Fitting a nanobody to the strands of an attacin-like protein

A surface built from β-strands and rich in glycine, alanine, serine and threonine offers few large side chains to grip. A binder must cover exposed backbone and scattered aromatic rings while accommodating the hydroxyl groups and charges among them. This was the problem posed to a nanobody by the Attacin-B-like protein of Papilio. All structures and binding outcomes described here were computed, and none was measured in the laboratory.

Target sequence: MPLEANGIENLDKSKDVGVSFTKGNVFGSASLEGYKDASNSPKPKGPSYNAASGSLGVFSEAGHSAGLTATHRPDFGNQVTAAGNLNVLNKGNHKVDVNAFTTKNFPTGPTPNYSTHGAGANYQYKDIANVGASVARIPIAQRTNYSISTGLKLHQTPTSSLSANIGASKIDAPYSKGNWSQNAFFHYQKKF

Starting nanobody: EVQLLESGGGLVQPGGSLRLSCAASGFPFHLYGMSWVRQAPGKGPEWVSGIGAFGVQTYYARSVEGRFTISRDNSKNTLYLQMNSLRAEDTAVYYCAKGFDFSGLRRRSGYLHRGQGTLVTVSS

The predicted pose of the binder on its target:
């Protein structure tokens, strides 16, 4: 059962540190983000870290997974997230995944508790084409984000490729009319 | 060992688009949130976007929200950043970074688990 520990020093001298483990089909972690040594700071006292998190979950070789994470942010409050992915088709050249998450936020101060929910799906045909869609909603804010993406490889040789991509997104909220924002582009790449 | 290899950068005009990719190996990719971090010439690293391990929770810096889309394909151990409506201030070396947990909630930059980066230049 591997236990791994990691640390990173950020440019502001704060540190991100964490441990993770995997045993069988179970994974977990704990981390501390943005830890600061307050004794070396000339600025007014603030939180000694930005976030502390813990996670636990399960996964399978077939690509199914689910997990929970809890995060404490001294300048915001607590967050709890549950999320999962299901590989619902993986046969021949076709692969489909569906996924979802929900986050409950417990802000400190006058802001009420609120949730964010999201779900998505992705279809992949070989290495040639993909289509994805997702939606996320914050009910208390009556805000909904939609996203669609597609990609198609039009041409490929050992030294070049050409892709066409189309994406669209939309945000609906009170007093803000949402319009679909669409983008299309071609991407050509050549290796010499 | 954790290995991350970014690709897809290049020269593009303002208003253009690019799609970055990051090939990951040496760790169970599907269990970790991932992020994109960029570093413009003469500036420190800036967190751009993050994504949870399962591909739905997404987070964006305000400077890129609505223009960039992060995604991942756990069957290919690959992270993506679709960048649309590019501006000159998006010029930077872009790095992918491995998180500590599945949530993708990390919003700071670091050194230990980044790739070599891929250069994006937005210029007329």
């Amino acid at each position: 059962m591997p236990l791994e520990a990691n640390g990173i020093e950020n440019l502001d001298k704060s540190k991100d540190v964490g441990v993770s483990f995997t045993k069988g089909n179970v994974f977990g972690s704990a981390s501390l983000e943005g830890y600061k040594d307050a004794s070396n700071s000339p600025k007014p006292k603030g939180p000694s870290y930005n976030a502390a998190s813990g996670s636990l979950g399960v996964f399978s070789e077939a690509g199914h997974s689910a997990g929970l994470t809890a995060t404490h942010r001294p300048d915001f409050g607590n967050q709890v997230t549950a999320a999962g992915n299901l590989n619902v088709l993986n046969k021949g050249n076709h692969k489909v995944d569906v996924n979802a998450f929900t986050t409950k936020n417990f802000p400190t101060g006058p802001t009420p508790n609120y949730s964010t929910h999201g779900a998505g799906a992705n279809y992949q045909y070989k290495d040639i084409a993909n289509v994805g869609a997702s939606v996320a909603r914050i009910p208390i804010a009556q805000r909904t984000n939609y996203s669609i993406s597609t990609g198609l490889k039009l041409h490929q040789t050992p030294t070049s490729s050409l892709s066409a991509n189309i994406g669209a997104s939309k945000i609906d909220a009170p007093y803000s009319k949402g319009n679909w924002s669409q983008n299309a582009f071609f991407h050509y790449q050549k290796k010499f | 060992e954790v290995q991350l290899l970014e690709s897809g950068g290049g020269l593009v005009q303002p208003g253009g688009s690019l799609r970055l990719s990051c090939a990951a190996s040496g760790f169970p990719f599907h269990l970790y949130g991932m992020s994109w971090v960029r570093q413009a010439p003469g500036k420190g690293p800036e967190w751009v976007s993050g994504i949870g391990a399962f591909g739905v929770q997404t987070y964006y810096a305000r400077s890129v929200e609505g223009r960039f889309t992060i995604s991942r394909d756990n069957s290919k151990n690959t992270l993506y950043l679709q960048m649309n409506s590019l501006r000159a201030e998006d010029t930077a070396v872009y790095y992918c970074a491995k998180g500590f947990d599945f949530s993708g909630l990390r919003r700071r930059s670091g050194y230990l688990h980044r790739g070599q980066g891929t250069l994006v230049t937005v210029s007329s």

Residues are numbered sequentially along each chain, without an antibody numbering scheme. Each trial made two mutations in the template, the best design up to that point, and was compared with it.

The first trial put glutamine in place of Phe100 and tyrosine in place of Asp101, both in the nanobody's third binding loop, CDR3. Phe100 had lain against target Asn6, Asp16, Val17, Gly18 and Ser31, while Asp101 had only grazed a patch of serines and a threonine. Predicted binding was much weaker, and the pair was dropped. No reliable pose emerged. Losing the broad ring contact or crowding the adjacent position could each have been responsible.

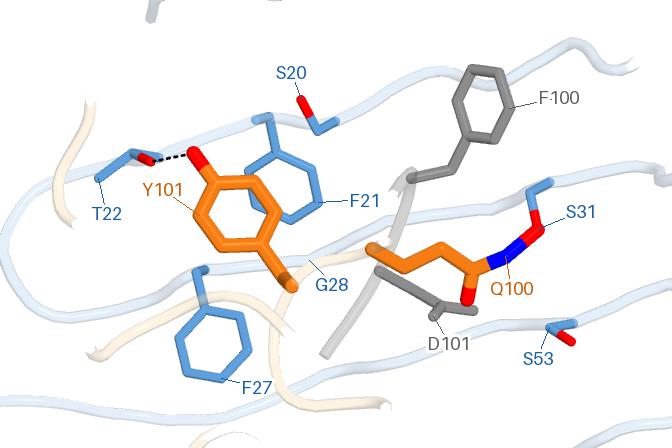
Glutamine in place of Phe100 and tyrosine in place of Asp101, with old side chains gray, new ones orange, and target residues including Phe27 and Ser31 blue. Dashes in these pictures mark polar contacts in a single prediction; some don't hold up in repeat predictions, and the text doesn't count them.

The second trial introduced arginine in place of both His30 in CDR1 and Leu105 in CDR3. The histidine had brushed target Phe59, and the leucine's backbone had hydrogen-bonded to target Arg73. The predicted effect was positive, and this design became the template. Arg30 rested on Phe59 and bonded to the backbone of target Ser60. Arg105 kept the backbone bond and added a hydrogen bond to target Thr81. The longer reach of the arginines apparently outweighed the cost of a positive charge near Arg73.

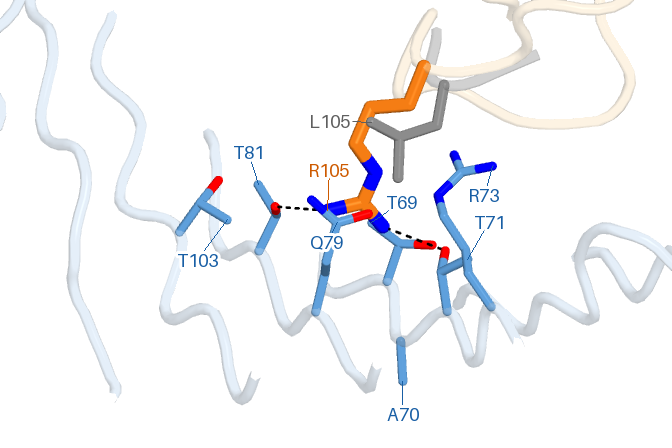
Arginine in place of Leu105, near target Thr71, Arg73 and Thr81.

Next came phenylalanine in place of both Val56 in CDR2 and Arg105. The valine had touched target Asn99, Ala100, Phe101 and Ala119, and the arginine had bonded to target Thr81. The variant was expected to be a far weaker binder. It could not be placed with confidence, perhaps because a ring was too large for the valine's space, or because the Thr81 bond was no longer possible.

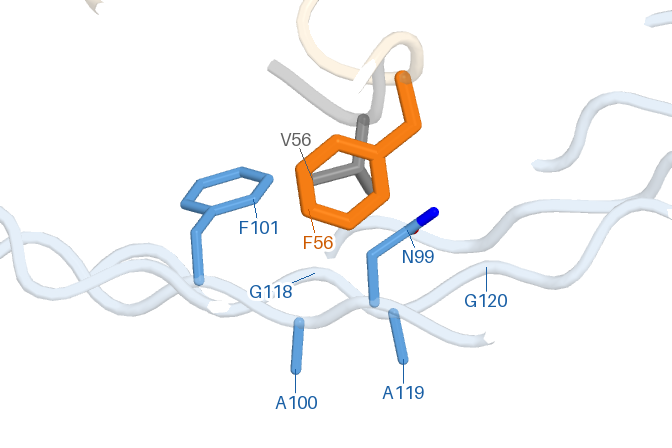
Phenylalanine in place of Val56, near target Asn99, Phe101 and Ala119.

The fourth trial combined tyrosine in place of Val56 with asparagine in place of Leu31, a CDR1 residue that had leaned on target Phe27 and Phe59. Together they were predicted to impair binding severely. With no dependable structure, the cause remained open, although excess bulk at 56 and a polar amide against aromatic rings were both plausible.

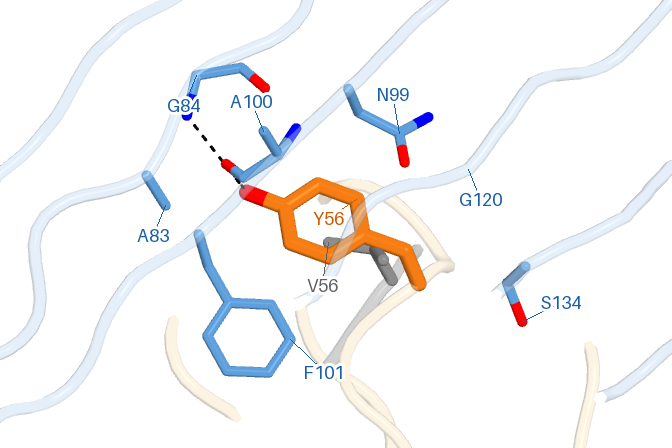
Tyrosine in place of Val56, near target Asn99, Ala100 and Phe101.

In the fifth trial, CDR3 received asparagine in place of Arg105 and lysine in place of Arg108. Arg105 had reached target Thr81, while Arg108 had formed salt bridges with target Asp12 and Asp16 and a hydrogen bond with Ser14. Predicted binding was weaker. Asn105 retained only the backbone bond to Arg73, and Lys108 kept the Asp12 bridge but lost Asp16 and Ser14. Lysine preserved the charge, but probably could not engage as many partners as arginine's broad guanidinium group.

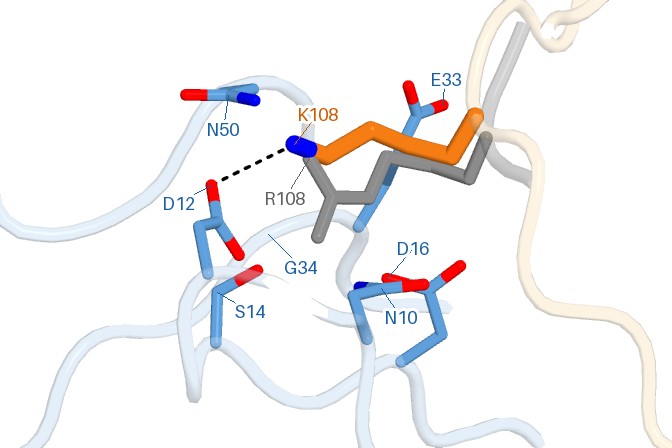
Lysine in place of Arg108, near target Asp12, Ser14 and Asp16.

Proline in place of Asp101 was then paired with phenylalanine in place of Arg105. The aspartate had lightly touched target Ser55 and Thr69, among others, and the arginine had bonded to Arg73 and Thr81. The predicted effect was strongly negative. Pro101 gained contacts with target Phe27, Ser55 and Thr69, but the Thr81 bond disappeared and the pose shifted. Binder Arg30 stopped packing against target Phe59, as did binder Tyr32 against target Ser20. Local gains seemed to have cost the wider fit.

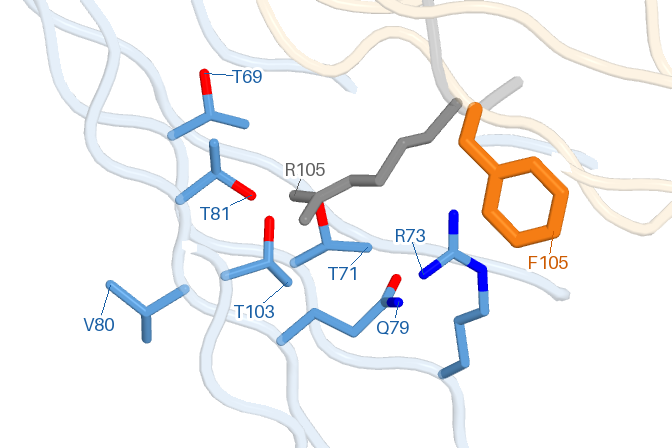
Phenylalanine in place of Arg105, near target Thr71, Arg73 and Thr81.

The seventh trial used glutamine in place of Arg30, which had engaged target Phe59 and Ser60, and serine in place of Phe100, which had covered the strand around target Val17. Much weaker binding was predicted, with no trustworthy pose. Serine probably left that strand uncovered, though the change at 30 may also have contributed.

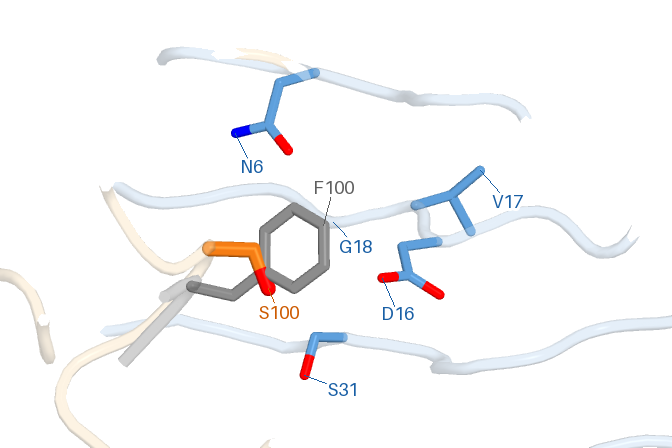
Serine in place of Phe100, near target Asn6, Val17 and Gly18.

The eighth trial put asparagine in place of Leu31 and leucine in place of Phe54. Leu31 had met target Phe27 and Phe59, while Phe54, in CDR2, had spread across target Ser65, Ala66, Ala83, Gly84 and Asn85. This design was expected to be a much weaker binder, and its position on the target was unresolved. Leucine may have covered those small residues less well than a flat ring, but Asn31 was an equally likely cause.

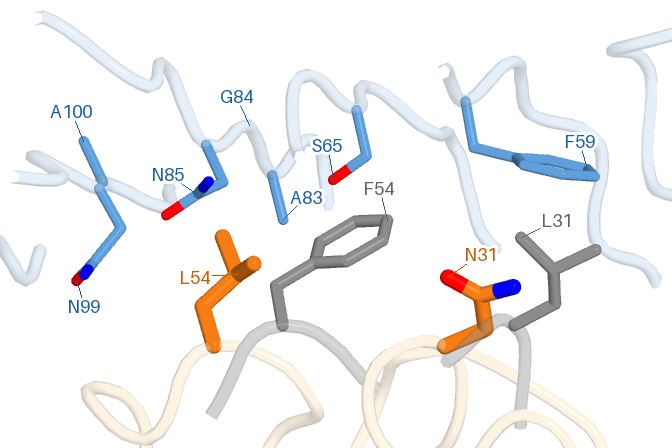
Leucine in place of Phe54 and asparagine in place of Leu31, near target Phe59, Ala83 and Gly84.

Glutamine in place of Asp101 and threonine in place of Phe102 followed. Beside the lightly engaged aspartate, Phe102 had pressed against target Phe27, Ser55, Gly67, Leu68 and Thr69. Predicted binding was far weaker, so the design from the second trial remained the template. No convincing complex was obtained, possibly because threonine was too small to span the ring's patch.

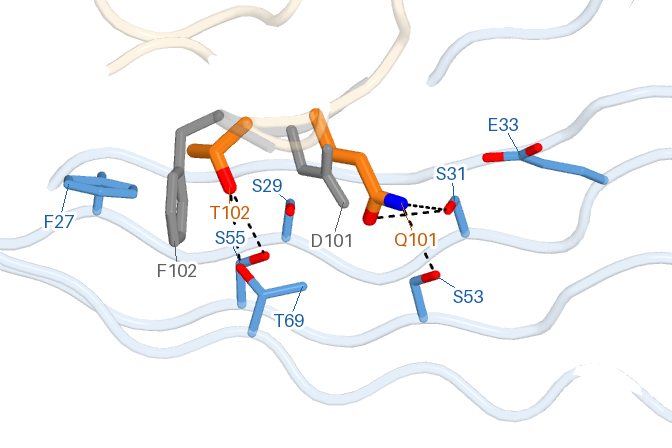
Threonine in place of Phe102 and glutamine in place of Asp101, near target Phe27, Ser55 and Thr69.

The tenth trial placed asparagine at the position of Phe100 and phenylalanine in place of Leu112, toward opposite ends of CDR3. Phe100 had covered target Asn6, Asp16, Val17, Gly18 and Ser31, whereas Leu112 had touched only Asn6. The mutations were predicted to improve binding, and both entered the template. Phe112 took over most of the old ring's patch and also covered target Gly7 and Ile8. Asn100 hydrogen-bonded to the backbone of target Val19 and Ala30. A polar residue at 100 was probably acceptable here because another ring now covered the strand, which had not been so with glutamine or serine.

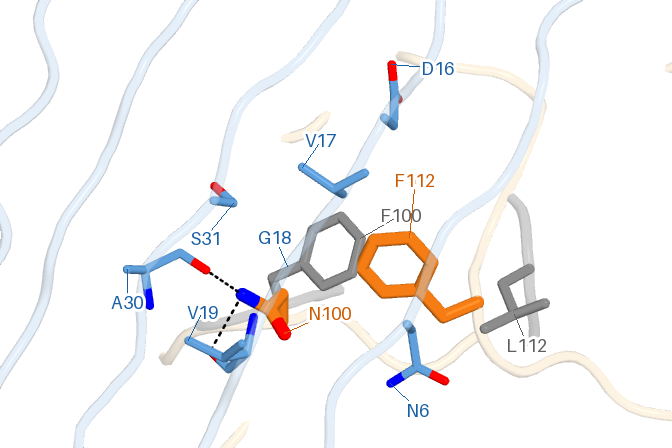
Asparagine in place of Phe100 and phenylalanine in place of Leu112, near target Asn6, Val17, Val19 and Ala30.

The eleventh trial brought alanine in place of Gly26, a CDR1 residue with no steady target contact, and arginine in place of Phe102, which had lain between target Phe27, Gly67, Thr69 and their neighbours. The predicted effect was large and negative. Although no pose was secure, putting a charge on that uncharged patch seemed the likelier cause.

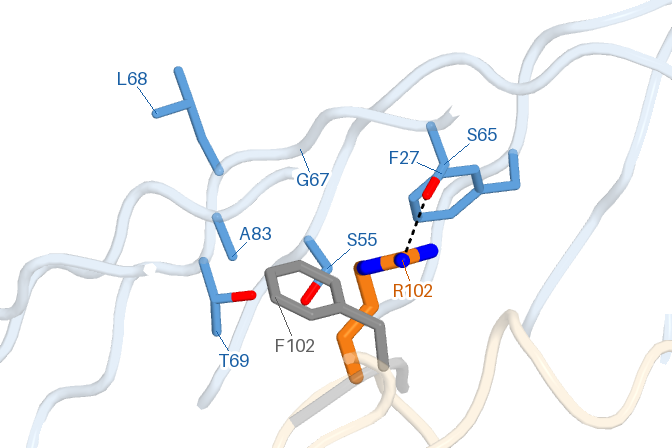
Arginine in place of Phe102, near target Phe27, Gly67 and Thr69.

CDR1 then received histidine in place of its own Phe27, which had made no lasting target contact, and lysine in place of Leu31, the partner of target Phe27 and Phe59. Predicted binding weakened sharply, and the complex could not be reliably modelled. Lysine may have suited the aromatic pair poorly, or histidine may have disturbed the loop's shape.

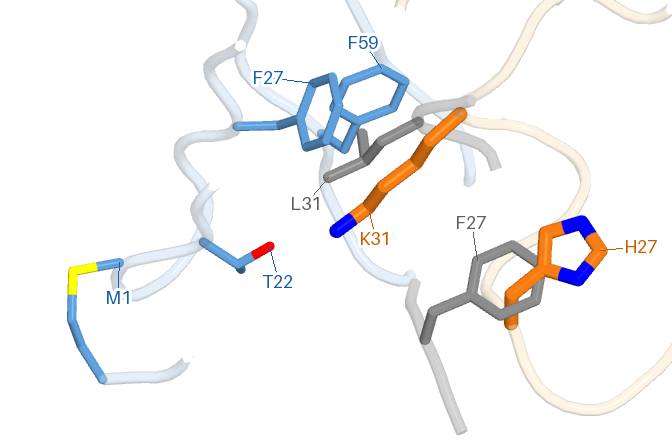
Lysine in place of Leu31 and histidine in place of binder Phe27, near target Phe27 and Phe59.

The thirteenth trial tested valine in place of Leu31, against the same aromatic pair, and glutamate in place of Asp101, which had skimmed target Ser29, Ser55 and Thr69. The result was expected to be a weaker binder. Both residues kept their partners, and framework Ser21 gained a hydrogen bond to target His187, so the contacts did not explain the decline.

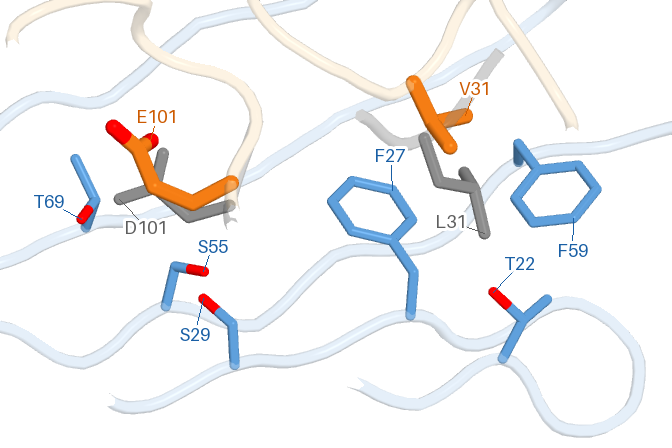
Valine in place of Leu31 and glutamate in place of Asp101, near target Phe27, Ser55 and Phe59.

The fourteenth trial put tryptophan in place of Phe54 and threonine in place of Ser103. Phe54 had covered target Ser65, Ala83, Gly84 and Asn85, and Ser103 in CDR3 had scarcely reached target Thr69. Predicted binding was stronger, and both mutations were carried forward. Trp54 extended the ring contact to target Phe27, and binder Thr103 settled against Thr69. The added packing presumably compensated for two losses, the backbone bond from position 54 to target Asn99 and the contact of binder Arg30 with target Phe59.

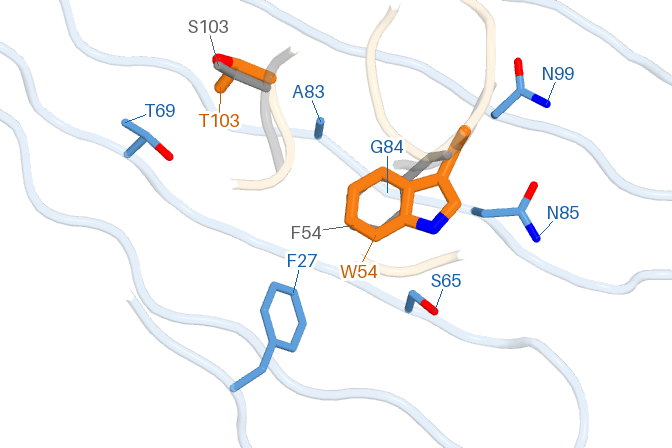
Tryptophan in place of Phe54 and threonine in place of Ser103, near target Phe27, Thr69 and Gly84.

Next were phenylalanine in place of Trp54, which had reached target Phe27, and leucine in place of Phe112, which had spanned the strands around target Gly7 and Gly18. These mutations were predicted to impair binding greatly. Phe54 regained the Asn99 bond but lost Phe27, Leu112 touched only Asn6, and binder Asn100 lost its bonds to target Val19 and Ala30. This suggested that Asn100 depended on the ring at 112, although the two mutations were not separated.

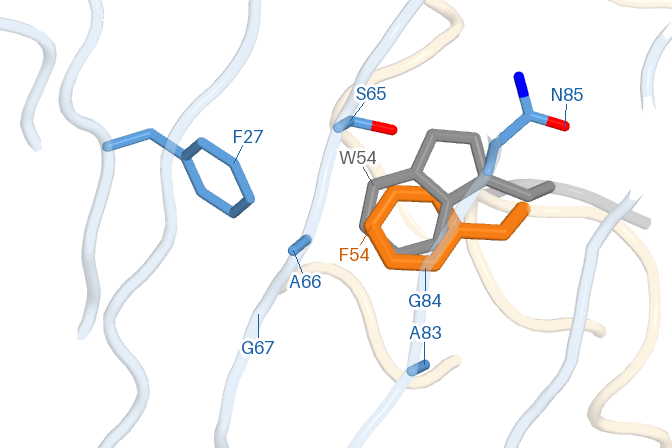
Phenylalanine in place of Trp54, near target Phe27, Ser65 and Gly84.

The sixteenth trial joined tyrosine in place of Gly26, still without a steady partner, to asparagine in place of the strand-spanning Phe112. The predicted effect was negative, and the template stood. Tyr26 made no steady contact, while Asn112 touched target Ile8 and bonded through its backbone to Asn10. The pose shifted, and binder Asn100 again lost its bonds to Val19 and Ala30. New contacts, including framework Pro45 against target Leu11, may have softened the loss.

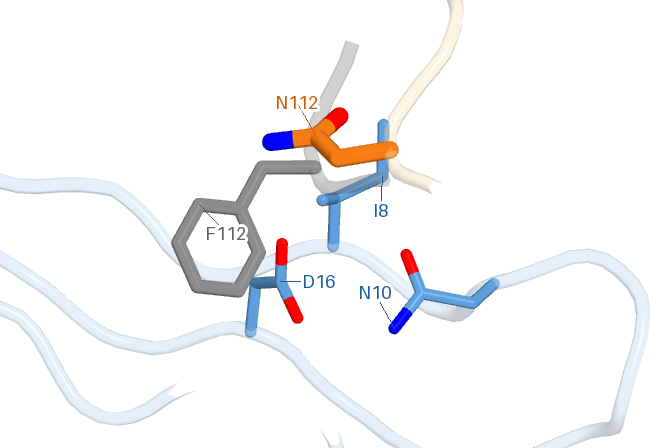
Asparagine in place of Phe112, with the old binder laid onto the new pose, near target Ile8, Asn10 and Asp16.

The best design overall came from the fourteenth trial and carried Arg30, Trp54, Asn100, Thr103, Arg105 and Phe112. Its interface was modelled with confidence, and its predicted binding was much stronger than that of the starting nanobody.

Final nanobody: EVQLLESGGGLVQPGGSLRLSCAASGFPFRLYGMSWVRQAPGKGPEWVSGIGAWGVQTYYARSVEGRFTISRDNSKNTLYLQMNSLRAEDTAVYYCAKGNDFTGRRRRSGYFHRGQGTLVTVSS

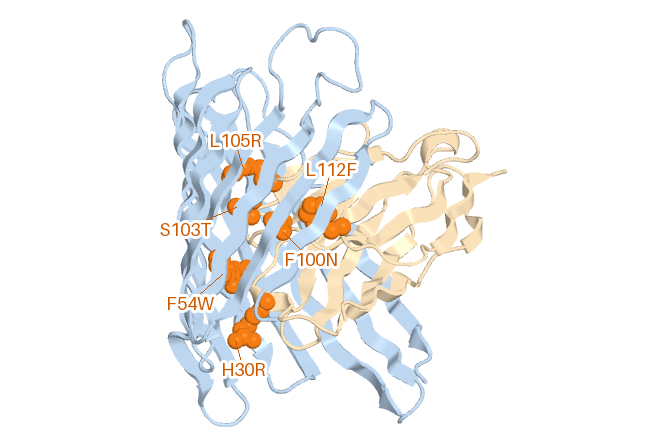
The final complex, with the target pale blue, the binder pale orange and side chains that differ from the start shown as orange spheres.

Because mutations came in pairs, the preferences of single positions remained inferences. The predictions favored aromatic rings laid over the target's glycine-containing strands, with tryptophan at binder position 54 and phenylalanine at 102 and 112. They favored leucine at 31 against target Phe27 and Phe59, and compact valine at 56. Around this packing they favored asparagine at 100 to bond with exposed backbone, provided Phe112 was present, threonine at 103 against target Thr69, and arginine at 30, 105 and 108, the last facing acidic target residues. They argued against polar or charged replacements at 31 and 102, rings at 56 or 105, and leaving both 100 and 112 without a ring. Asp101 also appeared best left alone, since every pair that replaced it weakened predicted binding despite its slight contact with the target.